# Designing a minibinder for UPF0235 protein A2731_00670

The target was UPF0235 protein A2731_00670, from Bacteria candidate phyla.

Target sequence: MTKDILIKVTPGASRDKIIEETENYLKIKIKATPTKGRANKALIKFLAEKYKIPASQIEIIKGLTSRNKLVRIYFI

Starting binder sequence: QSIRFLEEQLGLDPEETRRALREFKRRFKRWLRRRGIDPRAVSEDELFDLIFDFIFAAGRSREYAIIAAYEILNLEELLAQ

Predicted complex (target, then binder):
Amino acid sequence: MTKDILIKVTPGASRDKIIEETENYLKIKIKATPTKGRANKALIKFLAEKYKIPASQIEIIKGLTSRNKLVRIYFI
Amino acid sequence: QSIRFLEEQLGLDPEETRRALREFKRRFKRWLRRRGIDPRAVSEDELFDLIFDFIFAAGRSREYAIIAAYEILNLEELLAQ
Repeated sequence: MTKDILIKVTPGASRDKIIEETENYLKIKIKATPTKGRANKALIKFLAEKYKIPASQIEIIKGLTSRNKLVRIYFI
Repeated sequence: QSIRFLEEQLGLDPEETRRALREFKRRFKRWLRRRGIDPRAVSEDELFDLIFDFIFAAGRSREYAIIAAYEILNLEELLAQ
């Protein structure tokens, strides 16, 4: 079973924080990092903790270089 | 992602789903036209970001979020003539 979520990442936060959440949409602030790869890893870590699942079950399908992300979550 | 999966997520029958898709596409194209944007002239990355801007303008309904995710996975078809 999979679920696709639209996520808008808002930069400039001192800490990770949820701004808005619905079933299929998430607006969050992620602590700024100097590289895109680190920011994407921070997002995946945040989502893994939020949904209580392994990071390996979270994939950024589109938007690797954008603040807008389409994220797929695999529920076993 | 198949259209059957979209029907399941929306909780709509096939006819209702096709109508919802047509309405979403019609409104998105009109929104783009008002902004002077030709979807065939922009990159997929730009089109992806424009879909997000559109659903922000449309109020981020559950239905629109689900349809937007489907369209993002099928951008090649959206761009095809």

All structures, and all gains or losses in binding, were computed rather than measured.

## Design 1

Serine in place of the binder's Phe48 and histidine in place of its Leu73 looked, in silico, like a large downgrade. Phe48, on helix 3, had lain against target Lys62, Gly63, Asn68 and Lys69, whereas serine only grazed Lys62. On helix 4, histidine still met target Leu70 but offered it a more polar partner. Poorer hydrophobic packing was a plausible cause. The starting binder remained the parent sequence, the best so far and the basis for further replacements.

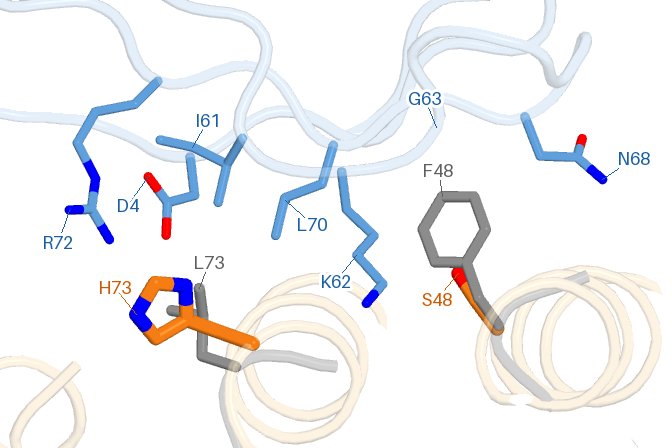
Histidine in place of Leu73 and serine in place of Phe48, with old side chains gray, new ones orange and target residues, including Lys62, Asn68 and Leu70, blue. Only one of the repeated predictions is pictured each time, with dashes for its possible hydrogen bonds; the text goes by what most predictions agree on, which may be fewer bonds.

## Design 2

Proline in place of Asp49 and leucine in place of Phe56 were predicted to be strongly affinity-reducing. Asp49 had hydrogen-bonded to target Ser66 and Asn68, and Phe56 had rested against target Lys8 and Tyr25. No reliable bound structure emerged, but proline cannot reproduce those bonds and may have distorted helix 3.

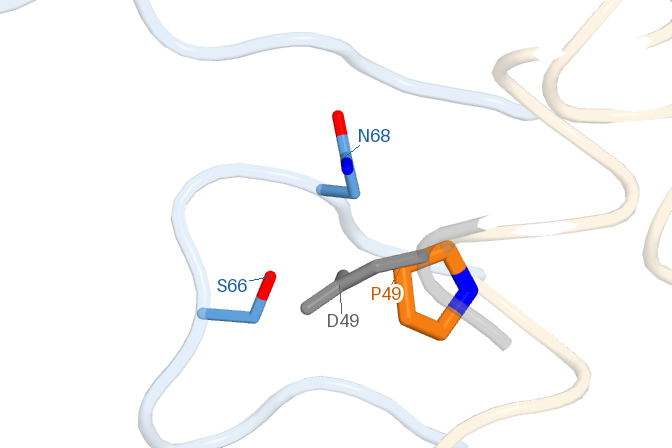
Proline in place of Asp49, overlaid on the parent's pose beside target Ser66 and Asn68.

## Design 3

The computed verdict on leucine in place of both Phe52 and Phe56 was greatly reduced binding. Phe52 had contacted target Leu6 and Asn68, one helical turn from Phe56. The variant could not be placed with confidence. Leucine is hydrophobic too, so one or both sites may have needed an aromatic ring's broad face.

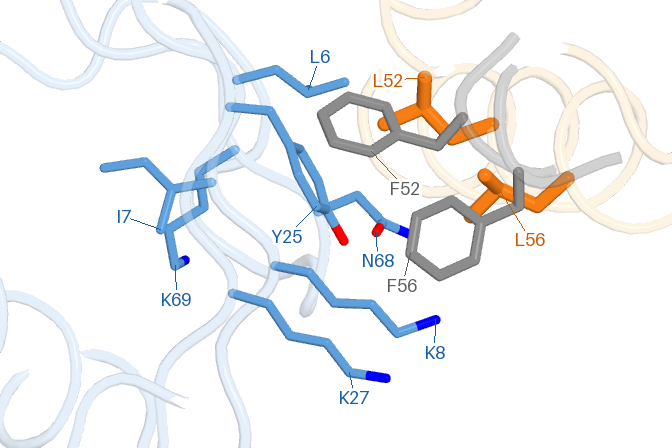
Leucine in place of Phe52 and Phe56, near target Leu6, Lys8, Tyr25 and Asn68.

## Design 4

Checked in silico, valine in place of both Phe48 and Ala69 looked like an upgrade. Val48 only brushed target Lys62 and Asn68, but Val69 settled against target Leu6 and Leu70, which alanine had scarcely reached. Binder Glu44 gained packing against target Lys62, and binder Asp45 gained packing and a backbone hydrogen bond with target Gly63. Binder Ala65 and Ile66 lost their packing against target Asn24.

Filling the space beside the leucines may have helped, as may removing the bulky ring, but the effects could not be separated. This design became the parent sequence.

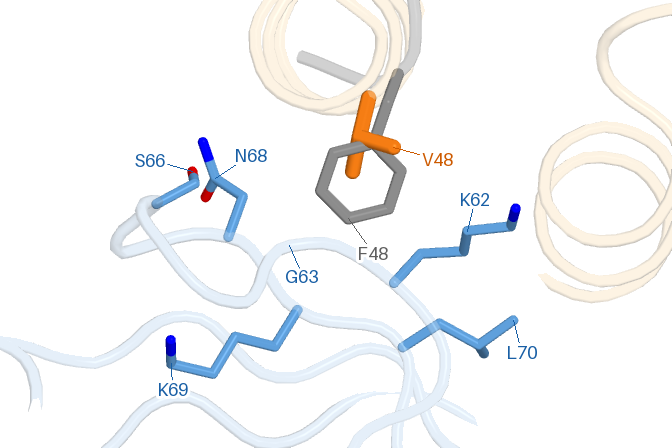
Valine in place of Phe48, near target Lys62, Gly63 and Asn68.

## Design 5

Glutamine in place of Asp49 and tyrosine in place of Phe52 were modelled as sharply affinity-reducing. In the parent sequence, Phe52 nestled among target Leu6, Ile7, Asn68 and Lys69. The variant's placement was uncertain, but an added hydroxyl may have fitted poorly there, and the longer, neutral glutamine may have disrupted the bonds to target Ser66 and Asn68.

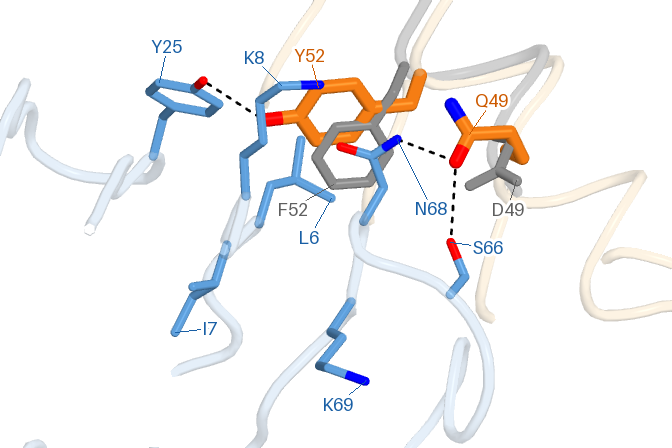
Tyrosine in place of Phe52 and glutamine in place of Asp49, near target Leu6, Ser66 and Asn68.

## Design 6

For threonine in place of Ile72 and tyrosine in place of Leu73, the predicted verdict was much weaker binding. Isoleucine's packing against target Lys62 and Leu70 dwindled to glancing contact. Tyrosine retained contact with Leu70 and hydrogen-bonded to target Asp4 and Arg72, while binder Glu44 and Phe52 lost some packing. New polar bonds compete with water and may not have repaid the lost nonpolar contact.

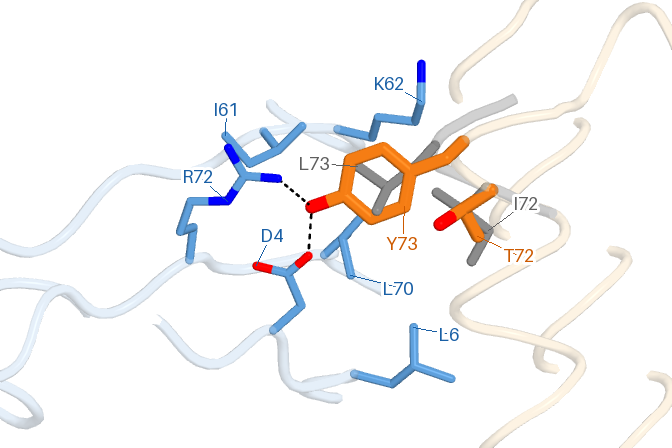
Tyrosine in place of Leu73 and threonine in place of Ile72, near target Asp4, Lys62, Leu70 and Arg72.

## Design 7

Tyrosine in place of Asp45 and isoleucine in place of Val69 looked like a downgrade in the model. Asp45 had hydrogen-bonded to the backbone of target Gly63 and Thr65 and to the Thr65 side chain, whereas tyrosine merely skimmed Thr65. Isoleucine kept valine's partners and added target Asp4, but binder Glu44 and Phe52 lost some packing. Releasing the target loop plausibly outweighed the gain.

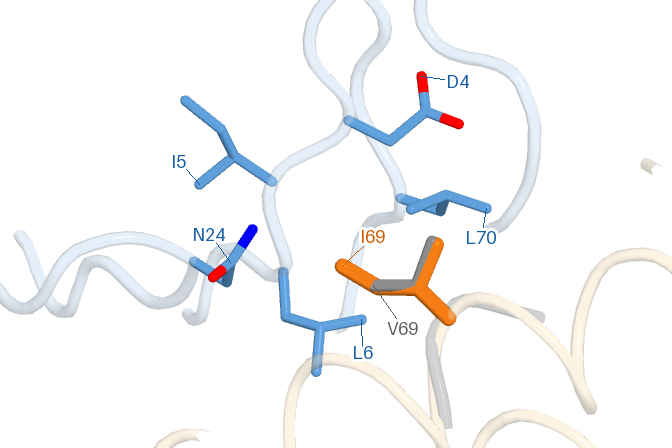
Isoleucine in place of Val69, near target Asp4, Leu6 and Leu70.

## Design 8

Glutamine in place of Ile66 and phenylalanine in place of Leu73 were computed to reduce affinity greatly. Glutamine hydrogen-bonded to target Asn24, which isoleucine had hardly touched, and phenylalanine reached beyond target Leu70 to Asp4, Ile61 and Arg72. These added contacts did not explain the decline.

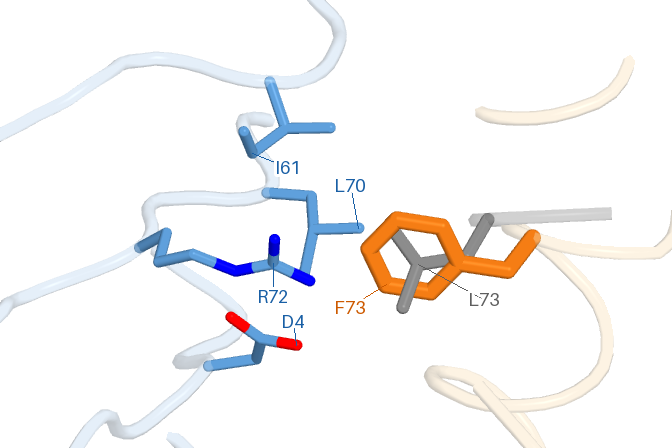
Phenylalanine in place of Leu73, near target Asp4, Ile61, Leu70 and Arg72.

## Design 9

The modelled verdict on serine in place of Gln9 and asparagine in place of Glu44 was reduced binding. Neither new residue held a lasting target contact. Gln9 had only grazed target Glu23 and Asn24, but Glu44 had formed a salt bridge with target Lys62. Binder Asp45 also lost its bonds to the target backbone, suggesting that the charge pair helped position it.

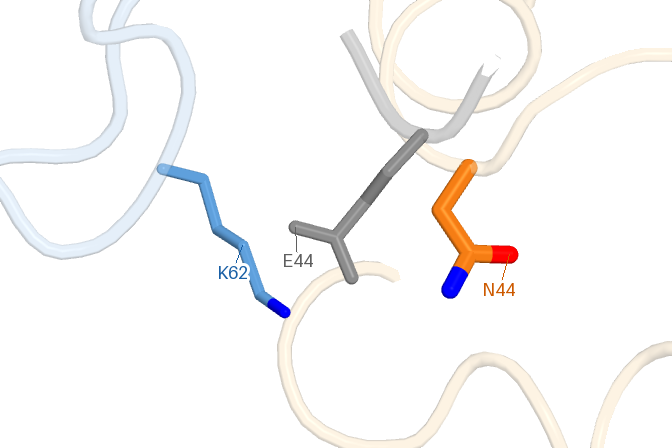
Asparagine in place of Glu44, with target Lys62.

## Design 10

In silico, alanine in place of Val48 and histidine in place of Asp49 appeared to be a major downgrade. Alanine packed against target Lys62, which valine had only brushed. Histidine kept the hydrogen bond to target Ser66 but not that to Asn68. Although binder Asp53 and Arg60 gained hydrogen bonds, Glu44 lost its salt bridge and Asp45 its bond to target Gly63. Disturbing this polar network was a likely cost.

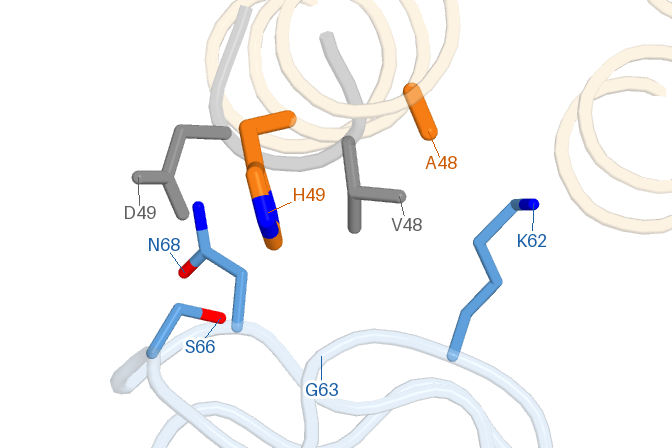
Histidine in place of Asp49 and alanine in place of Val48, near target Lys62, Ser66 and Asn68.

## Design 11

Phenylalanine in place of Glu44 and alanine in place of Leu73 were predicted to be severely affinity-reducing. The ring spread over target Lys62, Gly63, Ser66 and Asn68 but could form no salt bridge. Alanine scarcely reached target Leu70, against which binder Val69 also stopped packing. Both electrostatic and hydrophobic losses may have contributed.

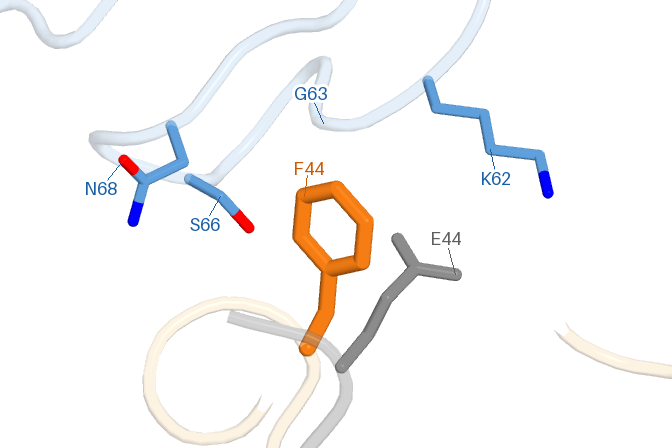
Phenylalanine in place of Glu44, with the old binder overlaid on the new pose, near target Lys62, Gly63, Ser66 and Asn68.

## Design 12

For valine in place of Gln9 and phenylalanine in place of Tyr64, the computed verdict was weaker binding. Position 9 lost its faint contact with target Glu23 and Asn24, and neither ring at position 64 engaged the target consistently. The interface offered little explanation.

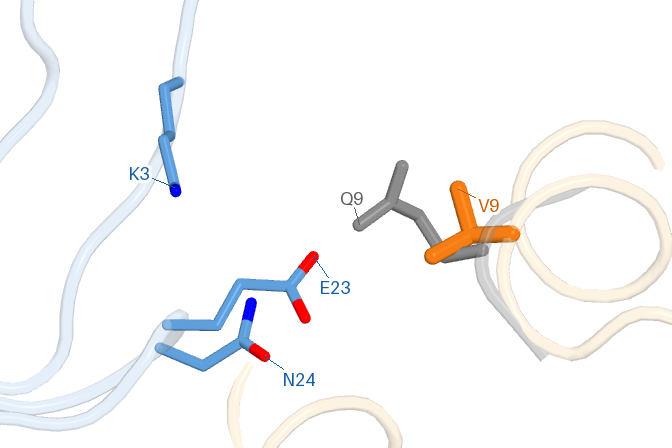
Valine in place of Gln9, with target Lys3, Glu23 and Asn24.

## Design 13

Glutamate in place of Asp45 and tyrosine in place of Phe52 looked like a steep downgrade when modelled. The longer acid still bonded to target Thr65 but no longer to Gly63. Tyrosine stayed against target Leu6 and Asn68, exchanging packing with Ile7 and Lys69 for hydrogen bonds to their backbone. Preserving charge and aromaticity was apparently insufficient, perhaps because precise fit mattered too.

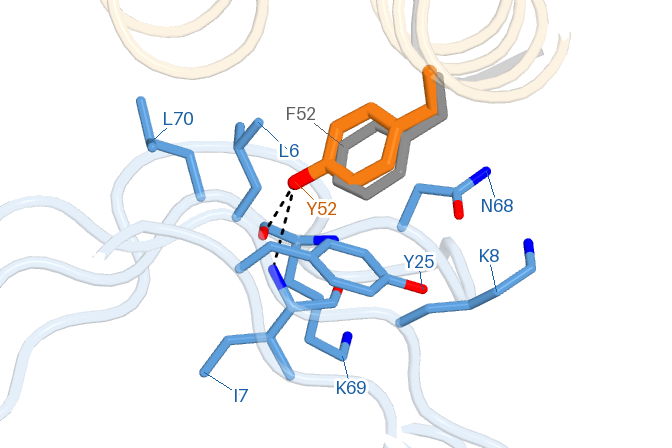
Tyrosine in place of Phe52, near target Leu6, Ile7, Asn68 and Lys69.

## Design 14

Leucine in place of Glu44 and tyrosine in place of Phe52 were computed to be strongly affinity-reducing. The complex was too uncertain to reveal new contacts. Leucine necessarily removed the charge that had paired with target Lys62, possibly compounding a poor fit of tyrosine's hydroxyl.

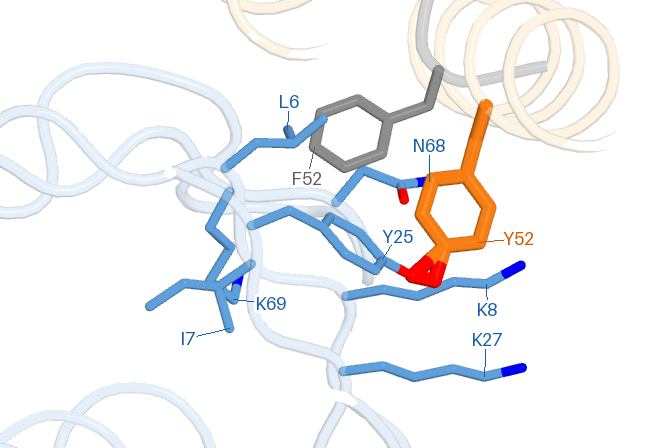
Tyrosine in place of Phe52, with target Leu6, Lys8, Tyr25 and Asn68.

## Design 15

The predicted verdict on tyrosine in place of Phe52 and proline in place of Leu73 was far weaker binding. Again, no dependable bound arrangement emerged. Proline lacks a backbone amide hydrogen and may have unsettled helix 4 where leucine had met target Leu70. Tyrosine at position 52 had repeatedly accompanied large declines, although never as the sole replacement.

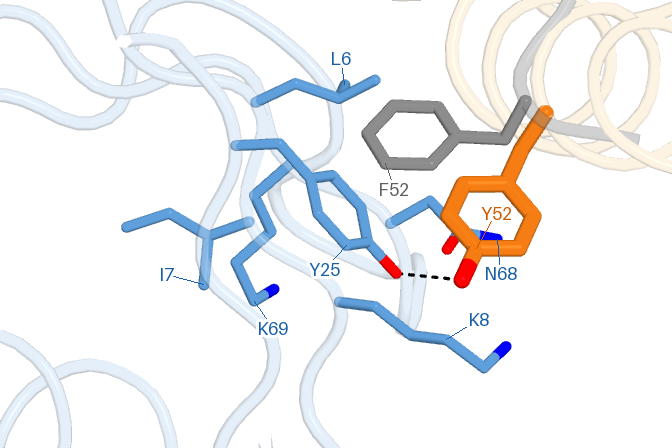
Tyrosine in place of Phe52, beside target Leu6, Ile7, Asn68 and Lys69.

## Design 16

Checked computationally, glutamate in place of Gln9 and arginine in place of Glu44 looked like a large downgrade. Neither maintained contact with the target. Charge reversal removed the salt bridge to target Lys62 and may have introduced repulsion. As in design 9, binder Asp45 also lost its bonds to the backbone of target Gly63 and Thr65.

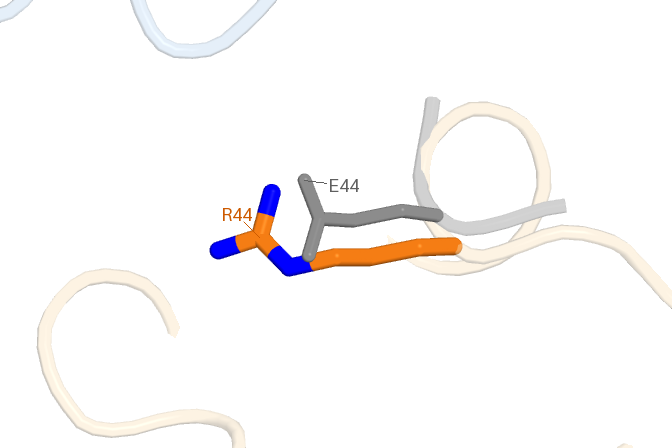
Arginine in place of Glu44, with the old binder overlaid on the new pose and no target residue near enough to draw.

## Design 17

Tyrosine in place of Asp49 and alanine in place of Leu75 were modelled as greatly affinity-reducing. The variant's position on the target was unresolved. Since Leu75 had only skimmed target Lys62, the likelier cause was a bulky ring replacing the short acid that bonded to target Ser66 and Asn68.

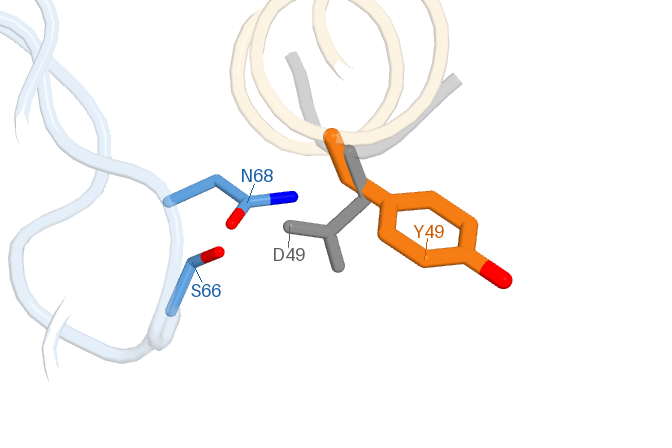
Tyrosine in place of Asp49, near target Ser66 and Asn68.

## Design 18

The computed verdict on leucine in place of Arg60 and isoleucine in place of Leu73 was improved binding. In a binder loop, Leu60 gave up arginine's salt bridge to target Glu20 but stayed against Tyr25. Ile73 preserved contact with target Leu70, and binder Leu75 now packed against target Lys62. A better nonpolar fit may have outweighed the lost charge pair, though neither replacement could be credited alone. Both were kept.

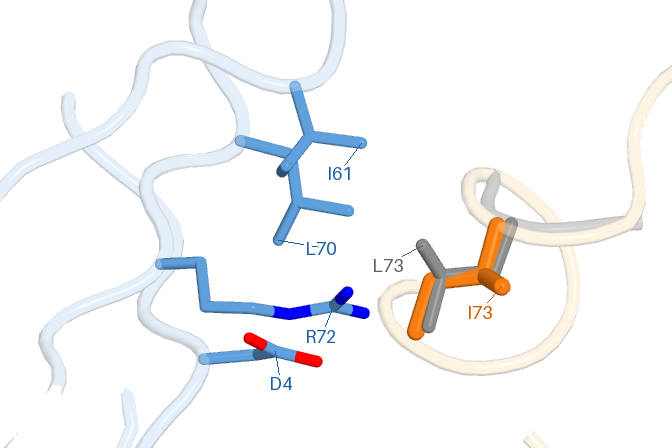
Isoleucine in place of Leu73, near target Asp4, Ile61, Leu70 and Arg72.

## What the predictions favored

Design 18 was the best overall, with a confidently modelled interface and far better predicted binding than the start. It carried valine in place of Phe48 and Ala69, leucine in place of Arg60, and isoleucine in place of Leu73.

Final binder sequence: QSIRFLEEQLGLDPEETRRALREFKRRFKRWLRRRGIDPRAVSEDELVDLIFDFIFAAGLSREYAIIAVYEIINLEELLAQ

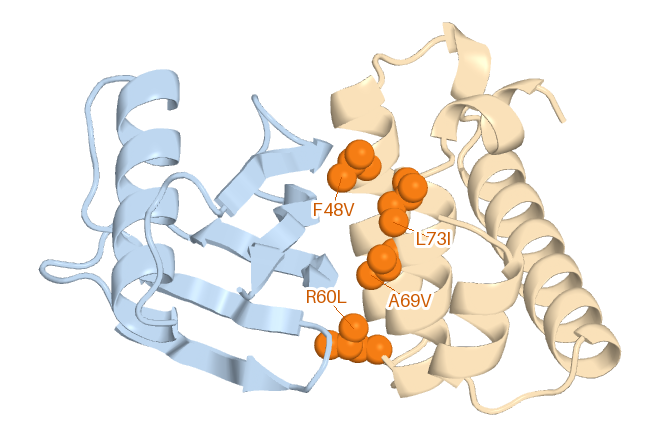
The final complex, with the target pale blue, the binder pale orange and side chains that differ from the start as orange spheres.

Because replacements came in pairs, preferences at single positions remained inferences. On binder helix 3, the predictions favored acidic side chains: Glu44 opposite target Lys62, and the short Asp45 and Asp49 bonding to target Gly63, Thr65, Ser66 and Asn68. They also favored keeping the rings of binder Phe52 and Phe56 against the target strands, around Leu6 and Tyr25 respectively.

On helix 4, the preferred side chains were aliphatic, with Val69, Ile72 and Ile73 gathered around target Leu70. Binder Val48, Leu60 and Leu75 added nonpolar contact, and Arg62, never varied, paired with target Glu23.

The predictions disfavored designs that removed or lengthened the interface acids, put tyrosine or leucine at position 52, introduced helical prolines, or placed an aromatic ring or alanine at position 73. Extra contacts did not rescue designs that disturbed the polar network or the hydrophobic fit beside it.